The target is a DUF2262 domain-containing protein from Nostocales.

Target sequence: MSKKTIKNEVLGELVWDSDLDCWSSKVEITPGNIVNLSVDIEDVETSAVIERASHSFTRIQKQEVNLRRCAANQLLDLYNHTWNDGDEIDCPTFMKLIKLEEVHFNSNGSANLYYDDGDLFWGHTIILSIDCDGAFKDANIAG

Starting minibinder: RRFNAEVMALMRLARRQIAKLTPANQAIYQQRAADLVSQFQSGEIADNDLLAEKLQELGKRIRRAKRQQ

The two are predicted to dock like this:
Amino acid sequence: MSKKTIKNEVLGELVWDSDLDCWSSKVEITPGNIVNLSVDIEDVETSAVIERASHSFTRIQKQEVNLRRCAANQLLDLYNHTWNDGDEIDCPTFMKLIKLEEVHFNSNGSANLYYDDGDLFWGHTIILSIDCDGAFKDANIAG
Amino acid sequence: RRFNAEVMALMRLARRQIAKLTPANQAIYQQRAADLVSQFQSGEIADNDLLAEKLQELGKRIRRAKRQQ
């Protein structure tokens, strides 16, 4: 089967994933940190979607620490009171333990950021929702 | 038969979780995920809501397997 690819300066080499109907790549989001990246097209023109995702990715790169802090502000109390069976932790410790692993873009440029939970939530995935303007919307636990 | 958005998200989550397992466990849980998809396509799993429920249960088993490694 022929491999479909798109080269993009920001998003890297995108390869079509026929199982999940999305473009995927691996990119360095911050120095030394490579993440998986995926982009849904749906019924939108491919070049327009990829351009939107490129702009959104750049905005996420610039604010990732702030996004990680927003996640901690929303989830830290849940960890300390419901999921924790040890000593409480503070926000800097929470932020240090989670690790961004994947960025998924919807066709409109909104995004979901997938973090390894550092075992804070017993191996669940922490998912941040980012709107198409780059604003943090929500942090949840899934898995 | 088409996956809805919730099932697509659960499938992406499962792929991430499986990638953290040993190669032997990856093969086991990749096959279990494929079996769920086959059951959905055949109609044995009636709809997207039930498939999502079974994918969530698969996620629990994957987490347990990872902790046991």
């Amino acid at each position: 089967m022929s491999k479909k690819t798109i080269k993009n300066e920001v998003l890297g080499e995108l390869v079509w994933d026929s199982d999940l109907d999305c473009w995927s790549s691996k990119v360095e989001i911050t120095p030394g940190n490579i993440v998986n990246l995926s982009v849904d097209i749906e019924d939108v023109e491919t070049s327009a979607v990829i351009e939107r995702a490129s702009h959104s990715f750049t905005r996420i790169q610039k604010q990732e620490v702030n996004l990680r802090r927003c996640a901690a502000n929303q989830l830290l109390d849940l960890y300390n009171h419901t999921w924790n069976d040890g000593d409480e932790i503070d926000c800097p410790t929470f932020m240090k333990l989670i690790k961004l692993e994947e960025v998924h873009f919807n066709s409109n440029g909104s995004a979901n950021l997938y973090y390894d939970d550092g075992d804070l939530f017993w191996g669940h995935t922490i998912i941040l929702s980012i709107d198409c303007d780059g604003a943090f919307k929500d942090a949840n636990i899934a898995g | 038969r088409r996956f809805n958005a919730e099932v697509m998200a659960l499938m992406r989550l499962a792929r991430r979780q499986i990638a953290k397992l040993t190669p032997a466990n990856q093969a086991i849980y990749q096959q279990r995920a494929a079996d769920l998809v086959s059951q959905f396509q055949s109609g044995e799993i009636a709809d997207n809501d039930l498939l999502a429920e079974k994918l969530q249960e698969l996620g629990k088993r994957i987490r347990r397997a990872k902790r046991q490694q």

All structures and effects on binding described here are computed rather than measured, and reflect how a structure prediction model judged the interface.

## Mutant 1: p.Met11Leu

The first swap puts leucine in place of Met11, a residue in the binder's first helix that only grazes the target's Leu20. The calculation rates the mutant about level with the starting design, which remains the incumbent, the design on which the next swap is made. Leu11 does settle against Leu20, but this small hydrophobic contact appears to add little.

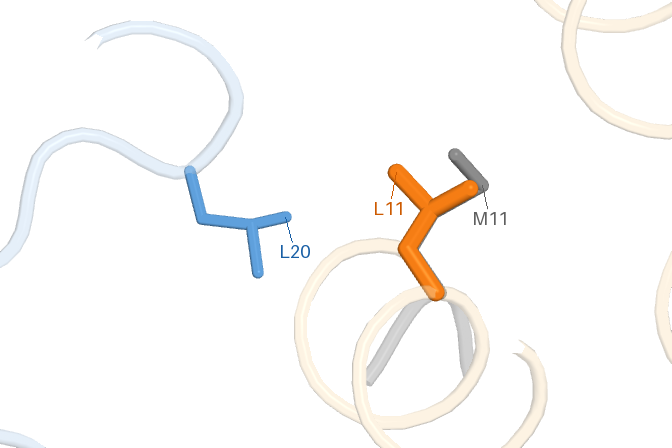
The p.Met11Leu swap beside target Leu20, with the old side chain in gray, the new one in orange and target residues in blue. These views use one predicted model apiece and draw its polar contacts as dashes; the description keeps to bonds found in a majority of the models.

## Mutant 2: p.Arg15Ala

Binder Arg15, a helical turn further along, forms a salt bridge with target Asp17 and lies against target Leu20. Trimming it to alanine is expected to reduce affinity, so the swap is dropped. The model cannot place this mutant with confidence, but a methyl group presumably replaces neither the charge nor the reach of arginine.

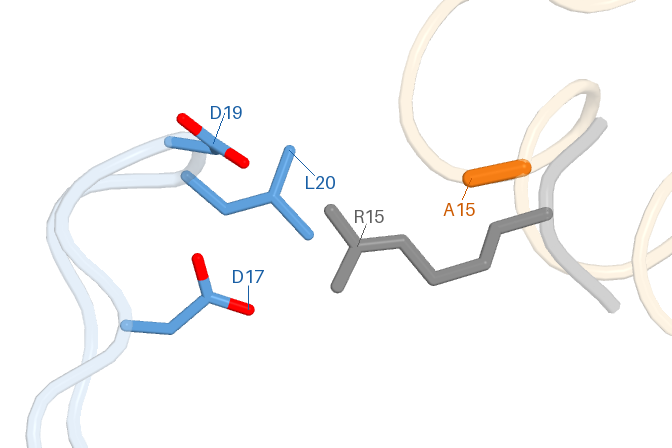
The p.Arg15Ala swap with target Asp17, Asp19 and Leu20.

## Mutant 3: p.Arg15Glu

Here the same arginine, the partner of target Asp17, becomes glutamate. The result is far inferior to the incumbent by the score. No reliable pose emerges, so the explanation rests on chemistry: a negative side chain would forfeit the salt bridge and probably be repelled by the target's Asp17 and Asp19.

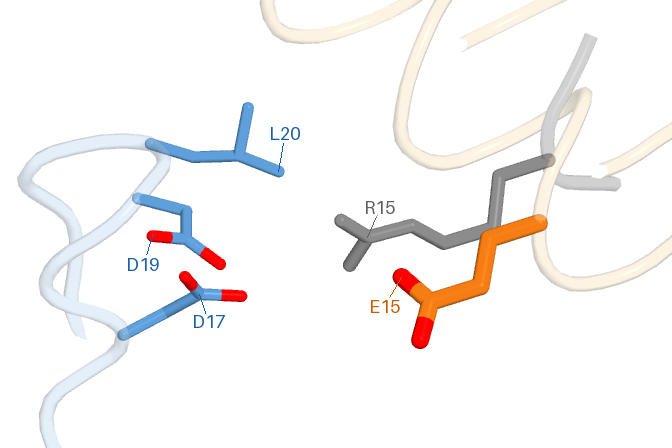
Target Asp17, Asp19 and Leu20 around p.Arg15Glu.

## Mutant 4: p.Leu13Val

Leu13, in the binder's first helix, rests on target Thr125 and Ala142. Shortening it to valine is expected to enhance affinity, and this mutant becomes the incumbent. Val13 keeps Thr125 and meets target Tyr114 in place of Ala142, while binder Arg12 also gains contact with Tyr114. The smaller hydrophobic side chain may let the helix sit more snugly on the target's strands.

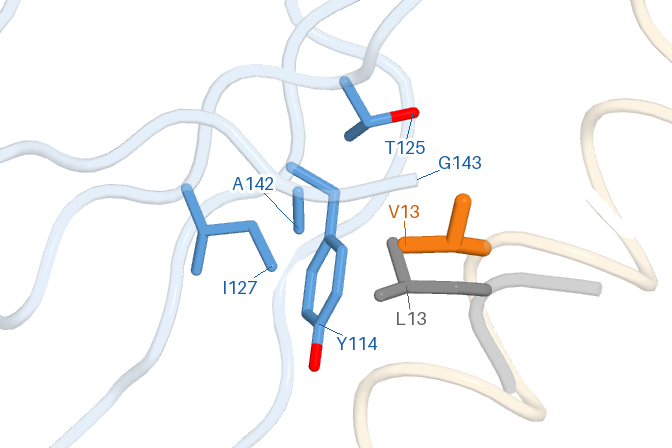
The p.Leu13Val swap among target Tyr114, Thr125, Ile127, Ala142 and Gly143.

## Mutant 5: p.Arg15Lys

With Val13 carried forward, lysine replaces binder Arg15, which contacts target Asp17 and Leu20. The calculation disfavors the swap. Lys15 still pairs with Asp17 but no longer leans on Leu20, suggesting that positive charge alone is not enough and that the shape of arginine matters too.

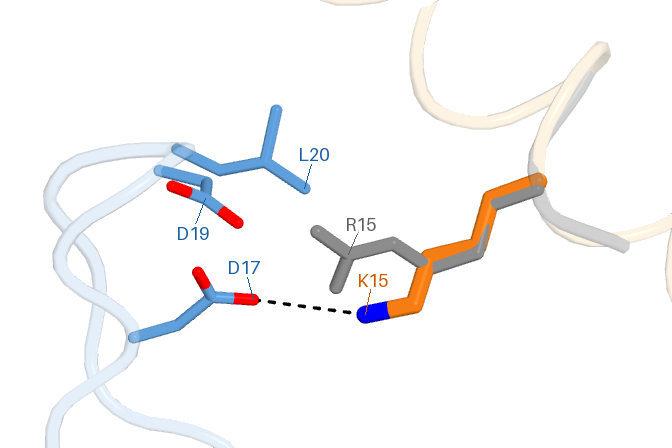
A close view of p.Arg15Lys with target Asp17, Asp19 and Leu20.

## Mutant 6: p.Arg15His

Histidine now takes the place of binder Arg15 beside target Asp17 and Leu20. A large loss of affinity is predicted, and the incumbent stands. His15 makes no salt bridge and only brushes Leu20, and binder Arg12 loses its own contact with that leucine. A short, mostly uncharged ring seems poorly suited to reaching this acidic edge of the site.

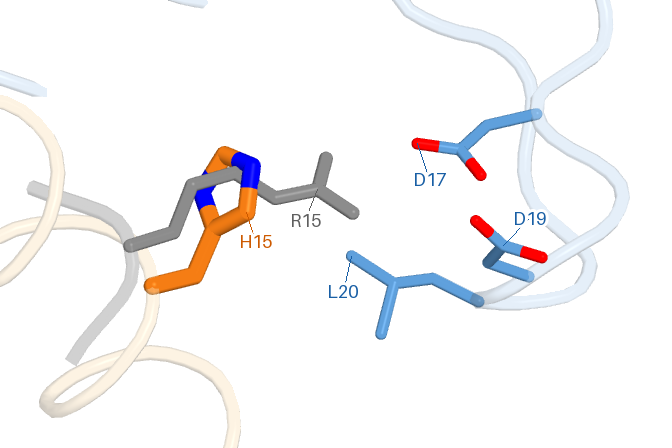
The p.Arg15His swap alongside target Asp17, Asp19 and Leu20.

## Mutant 7: p.Lys20Arg

Lys20, in the binder's first helix, forms salt bridges with target Glu101 and Asp116. Arginine in its place is inferior by the score, so lysine stays. Arg20 retains the salt bridges and adds packing against Asp116, which leaves the decline unexplained by the contacts. Even a conservative swap that adds contact can fare worse.

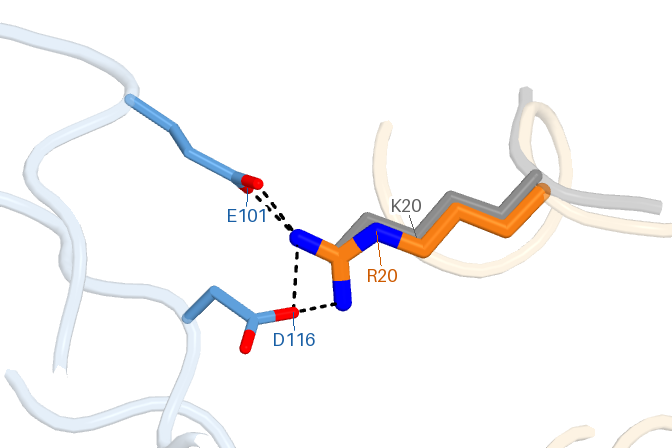
The p.Lys20Arg swap with target Glu101 and Asp116.

## Mutant 8: p.Arg63His

Arg63, in the binder's third helix, lies against Gly123 and His124 in a target loop and forms hydrogen bonds with His124 and the backbone of target Gly143. Replacing it with histidine is strongly disfavored by the calculation, and arginine is retained. The mutant's pose is too uncertain to read, though histidine is plausibly too short to span the same partners.

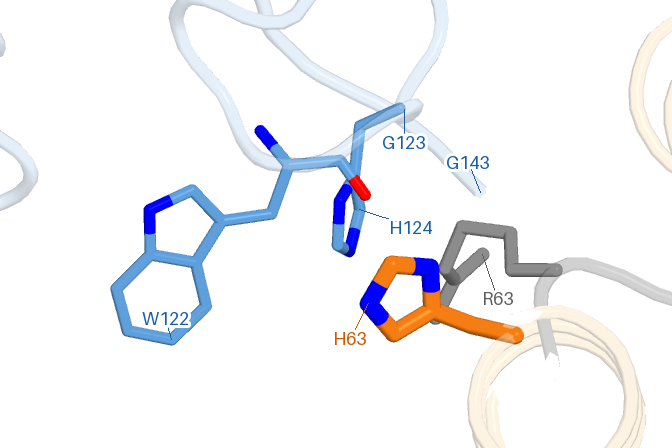
Target Trp122, Gly123, His124 and Gly143 around p.Arg63His.

## Mutant 9: p.Arg2Lys

Binder Arg2 sits in a loop at the start of the chain and has no lasting contact with the target. Changing it to lysine leaves predicted affinity essentially unchanged, and the swap is not kept. Lys2 finds no stable partner either, so exchanging one positive residue for another here probably matters little to the interface.

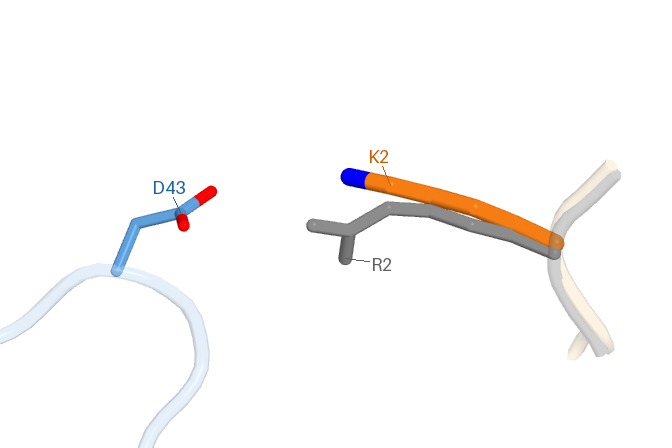
The p.Arg2Lys swap, shown with target Asp43.

## Mutant 10: p.Arg15Met

Methionine, long but uncharged, replaces binder Arg15, which pairs with target Asp17 and rests on Leu20. By the score, this mutant is inferior to the incumbent. Met15 preserves the Leu20 contact, but the salt bridge disappears and binder Arg12 comes away from Leu20. Lysine keeps only the charge pairing and methionine only the packing, so the position appears to need both.

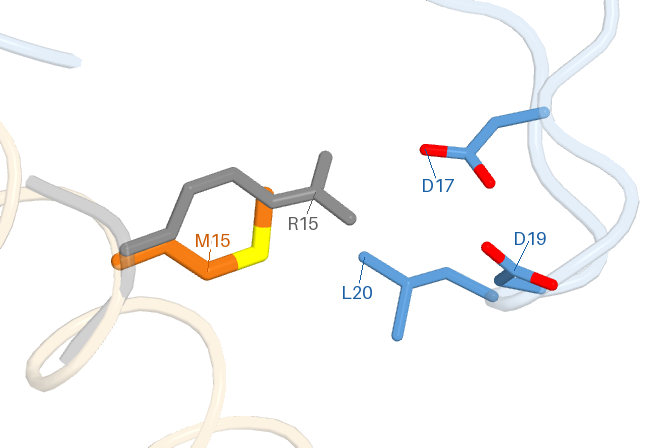
The p.Arg15Met swap near target Asp17, Asp19 and Leu20.

## Mutant 11: p.Gln56Asn

Gln56, in the binder's third helix, makes only glancing contact with target Gly143. The calculation has no clear preference between it and the shorter asparagine, so the incumbent keeps glutamine. Asn56 skims Gly143 in much the same way, and neither amide seems to contribute much.

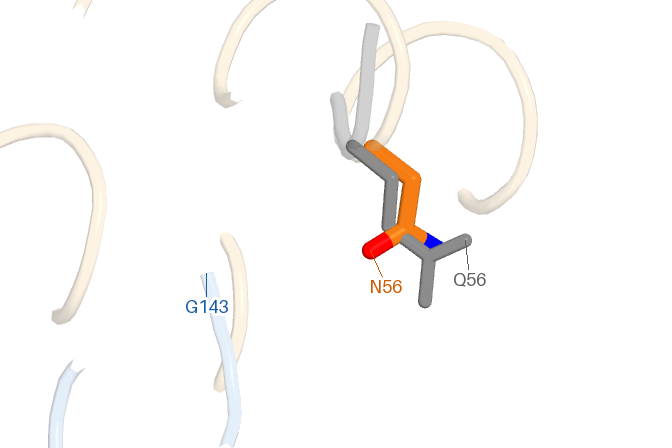
A close view of p.Gln56Asn with target Gly143.

## Mutant 12: p.Arg15Pro

This swap puts proline into the binder's first helix, where Arg15 engages target Asp17 and Leu20. It is expected to reduce affinity sharply and is set aside. Pro15 has no consistent target contact, and binder Arg12 loses Leu20. New contacts elsewhere, binder Arg16 against target Asn36 and a salt bridge from binder Lys66 to target Asp119, do not compensate. Besides removing the arginine's interactions, proline lacks a backbone amide hydrogen and may distort the helix.

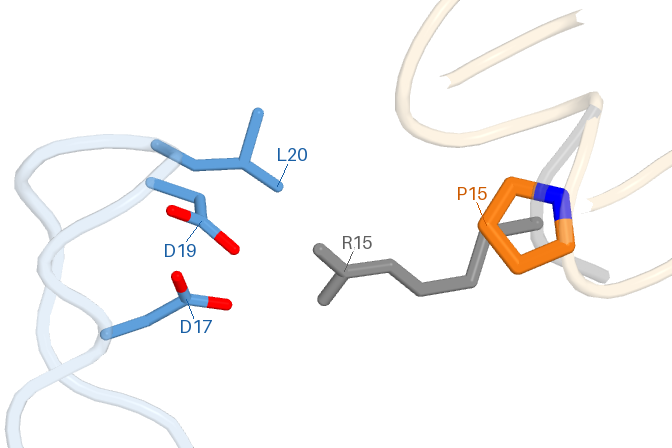
Target Asp17, Asp19 and Leu20 beside p.Arg15Pro.

## Mutant 13: p.Arg63Asn

Asparagine replaces binder Arg63, which links target Gly123, His124 and Gly143. The mutant is disfavored by the calculation and is not carried forward. Asn63 stays against Gly123 and forms a hydrogen bond with the backbone of target Trp122, but gives up His124 and Gly143. Binder Lys66 gains a hydrogen bond to the Gly123 backbone and binder Arg67 meets Trp122, while binder Arg12 loses target Leu20. The rearranged loop contacts may only partly make up for the arginine's longer reach.

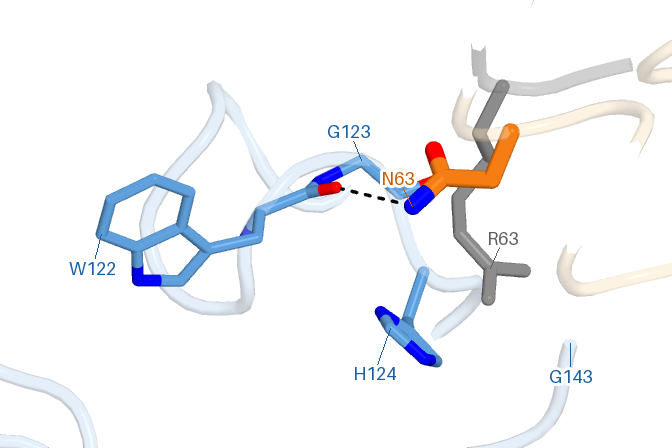
The p.Arg63Asn swap with target Trp122, Gly123, His124 and Gly143.

## Mutant 14: p.Met11Arg

In the current incumbent, binder Met11 rests against target Leu20. Arginine at this position is superior by the score and joins Val13 in a new incumbent. Arg11 keeps the Leu20 contact and adds a salt bridge to target Asp19, along with a hydrogen bond to its backbone, although binder Arg12 slips off Leu20. Since leucine at position 11 makes little difference in the starting design, the gain likely comes from these polar interactions.

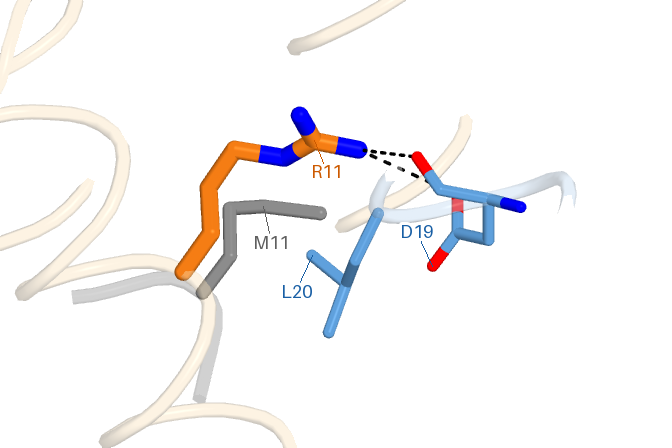
The p.Met11Arg swap beside target Asp19 and Leu20.

## Mutant 15: p.Arg16Leu

Arg16, in the binder's first helix, lies against target Glu101 and forms a salt bridge with target Glu102. The calculation favors leucine here, and the incumbent now carries Arg11, Val13 and Leu16. Leu16 nestles against Glu102 and target Tyr114, while binder Val13 gains contact with target Ala142 and binder Arg63 adds packing against target Gly143. A compact hydrophobic group beside the tyrosine ring may be worth more than the salt bridge, since charged groups pay a price for shedding water at an interface.

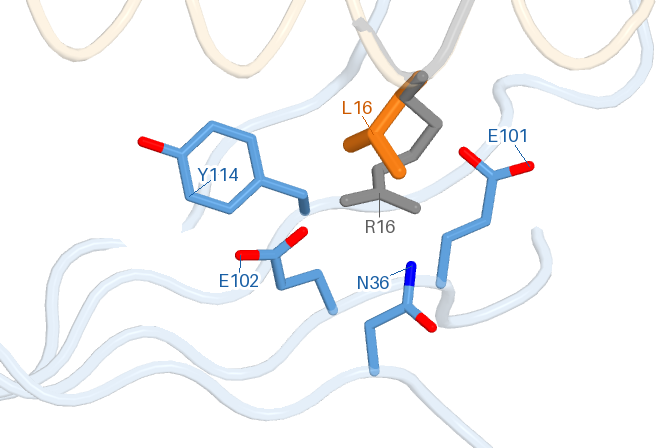
The p.Arg16Leu swap among target Asn36, Glu101, Glu102 and Tyr114.

## Mutant 16: p.Arg63Phe

Phenylalanine replaces binder Arg63, which now rests on target Gly123, His124 and Gly143, with hydrogen bonds to His124 and the Gly143 backbone. Affinity is expected to fall steeply, so the incumbent is unchanged. Phe63 lies against target Trp122, Gly123 and His124, and binder Lys66 gains a hydrogen bond to the Gly123 backbone. The ring cannot supply the arginine's hydrogen bonds, however, and packing appears to be a poor substitute.

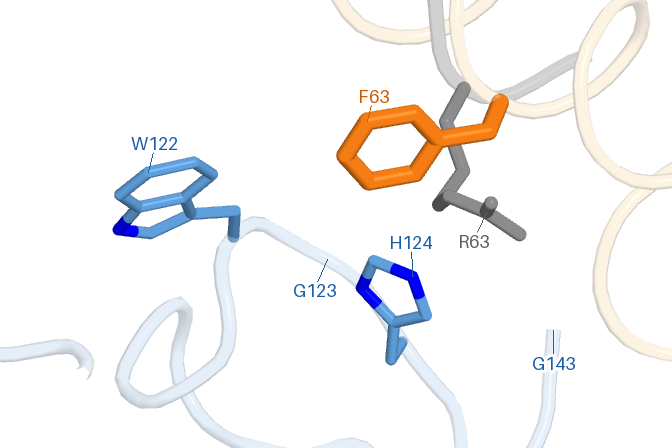
Target Trp122, Gly123, His124 and Gly143 alongside p.Arg63Phe.

## The resulting design

The best design overall is mutant 15, which differs from the start by p.Met11Arg + p.Leu13Val + p.Arg16Leu. It is far superior to the starting design by the score, and its interface is predicted with confidence.

Final sequence: RRFNAEVMALRRVARLQIAKLTPANQAIYQQRAADLVSQFQSGEIADNDLLAEKLQELGKRIRRAKRQQ

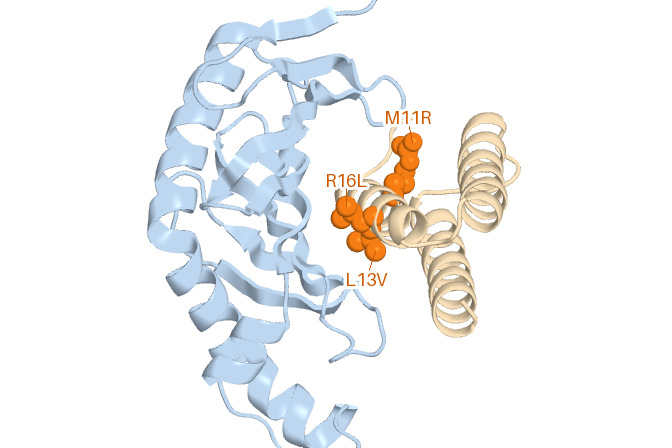
The whole final complex, with the target in pale blue, the binder in pale orange and the side chains of p.Met11Arg + p.Leu13Val + p.Arg16Leu as orange spheres.

The predictions favor a first helix with positive side chains flanking a compact hydrophobic center. On one side, binder Arg11 pairs with target Asp19 and binder Arg15 with Asp17 and Asp19, and both join binder Met8 around target Leu20. In the center, valine at 13 and leucine at 16 cover the target's strands around Tyr114. On the other side, position 20 pairs with target Glu101 and Asp116, with lysine preferred to arginine. From the third helix, Arg63 supplies the reach and hydrogen bond donors to engage target His124 and Gly143.

In the final model, binder Arg12 also forms a salt bridge with target Asp40 and a hydrogen bond with His104, while touching Leu20 and Tyr114. Binder Gln17 forms hydrogen bonds with target Thr125 and the Gly123 backbone. Neither of these binder positions is varied, nor is Met8, so their preferences are untested.

The calculations argue against replacing Arg15, especially with glutamate, histidine or proline, and against replacing Arg63, especially with histidine or phenylalanine. Conservative swaps at binder positions 2 and 56 make little difference. Overall, they favor arginine at 11, 15 and 63, where it can both pack and make polar bonds, and modest hydrophobic side chains next to the target's Tyr114.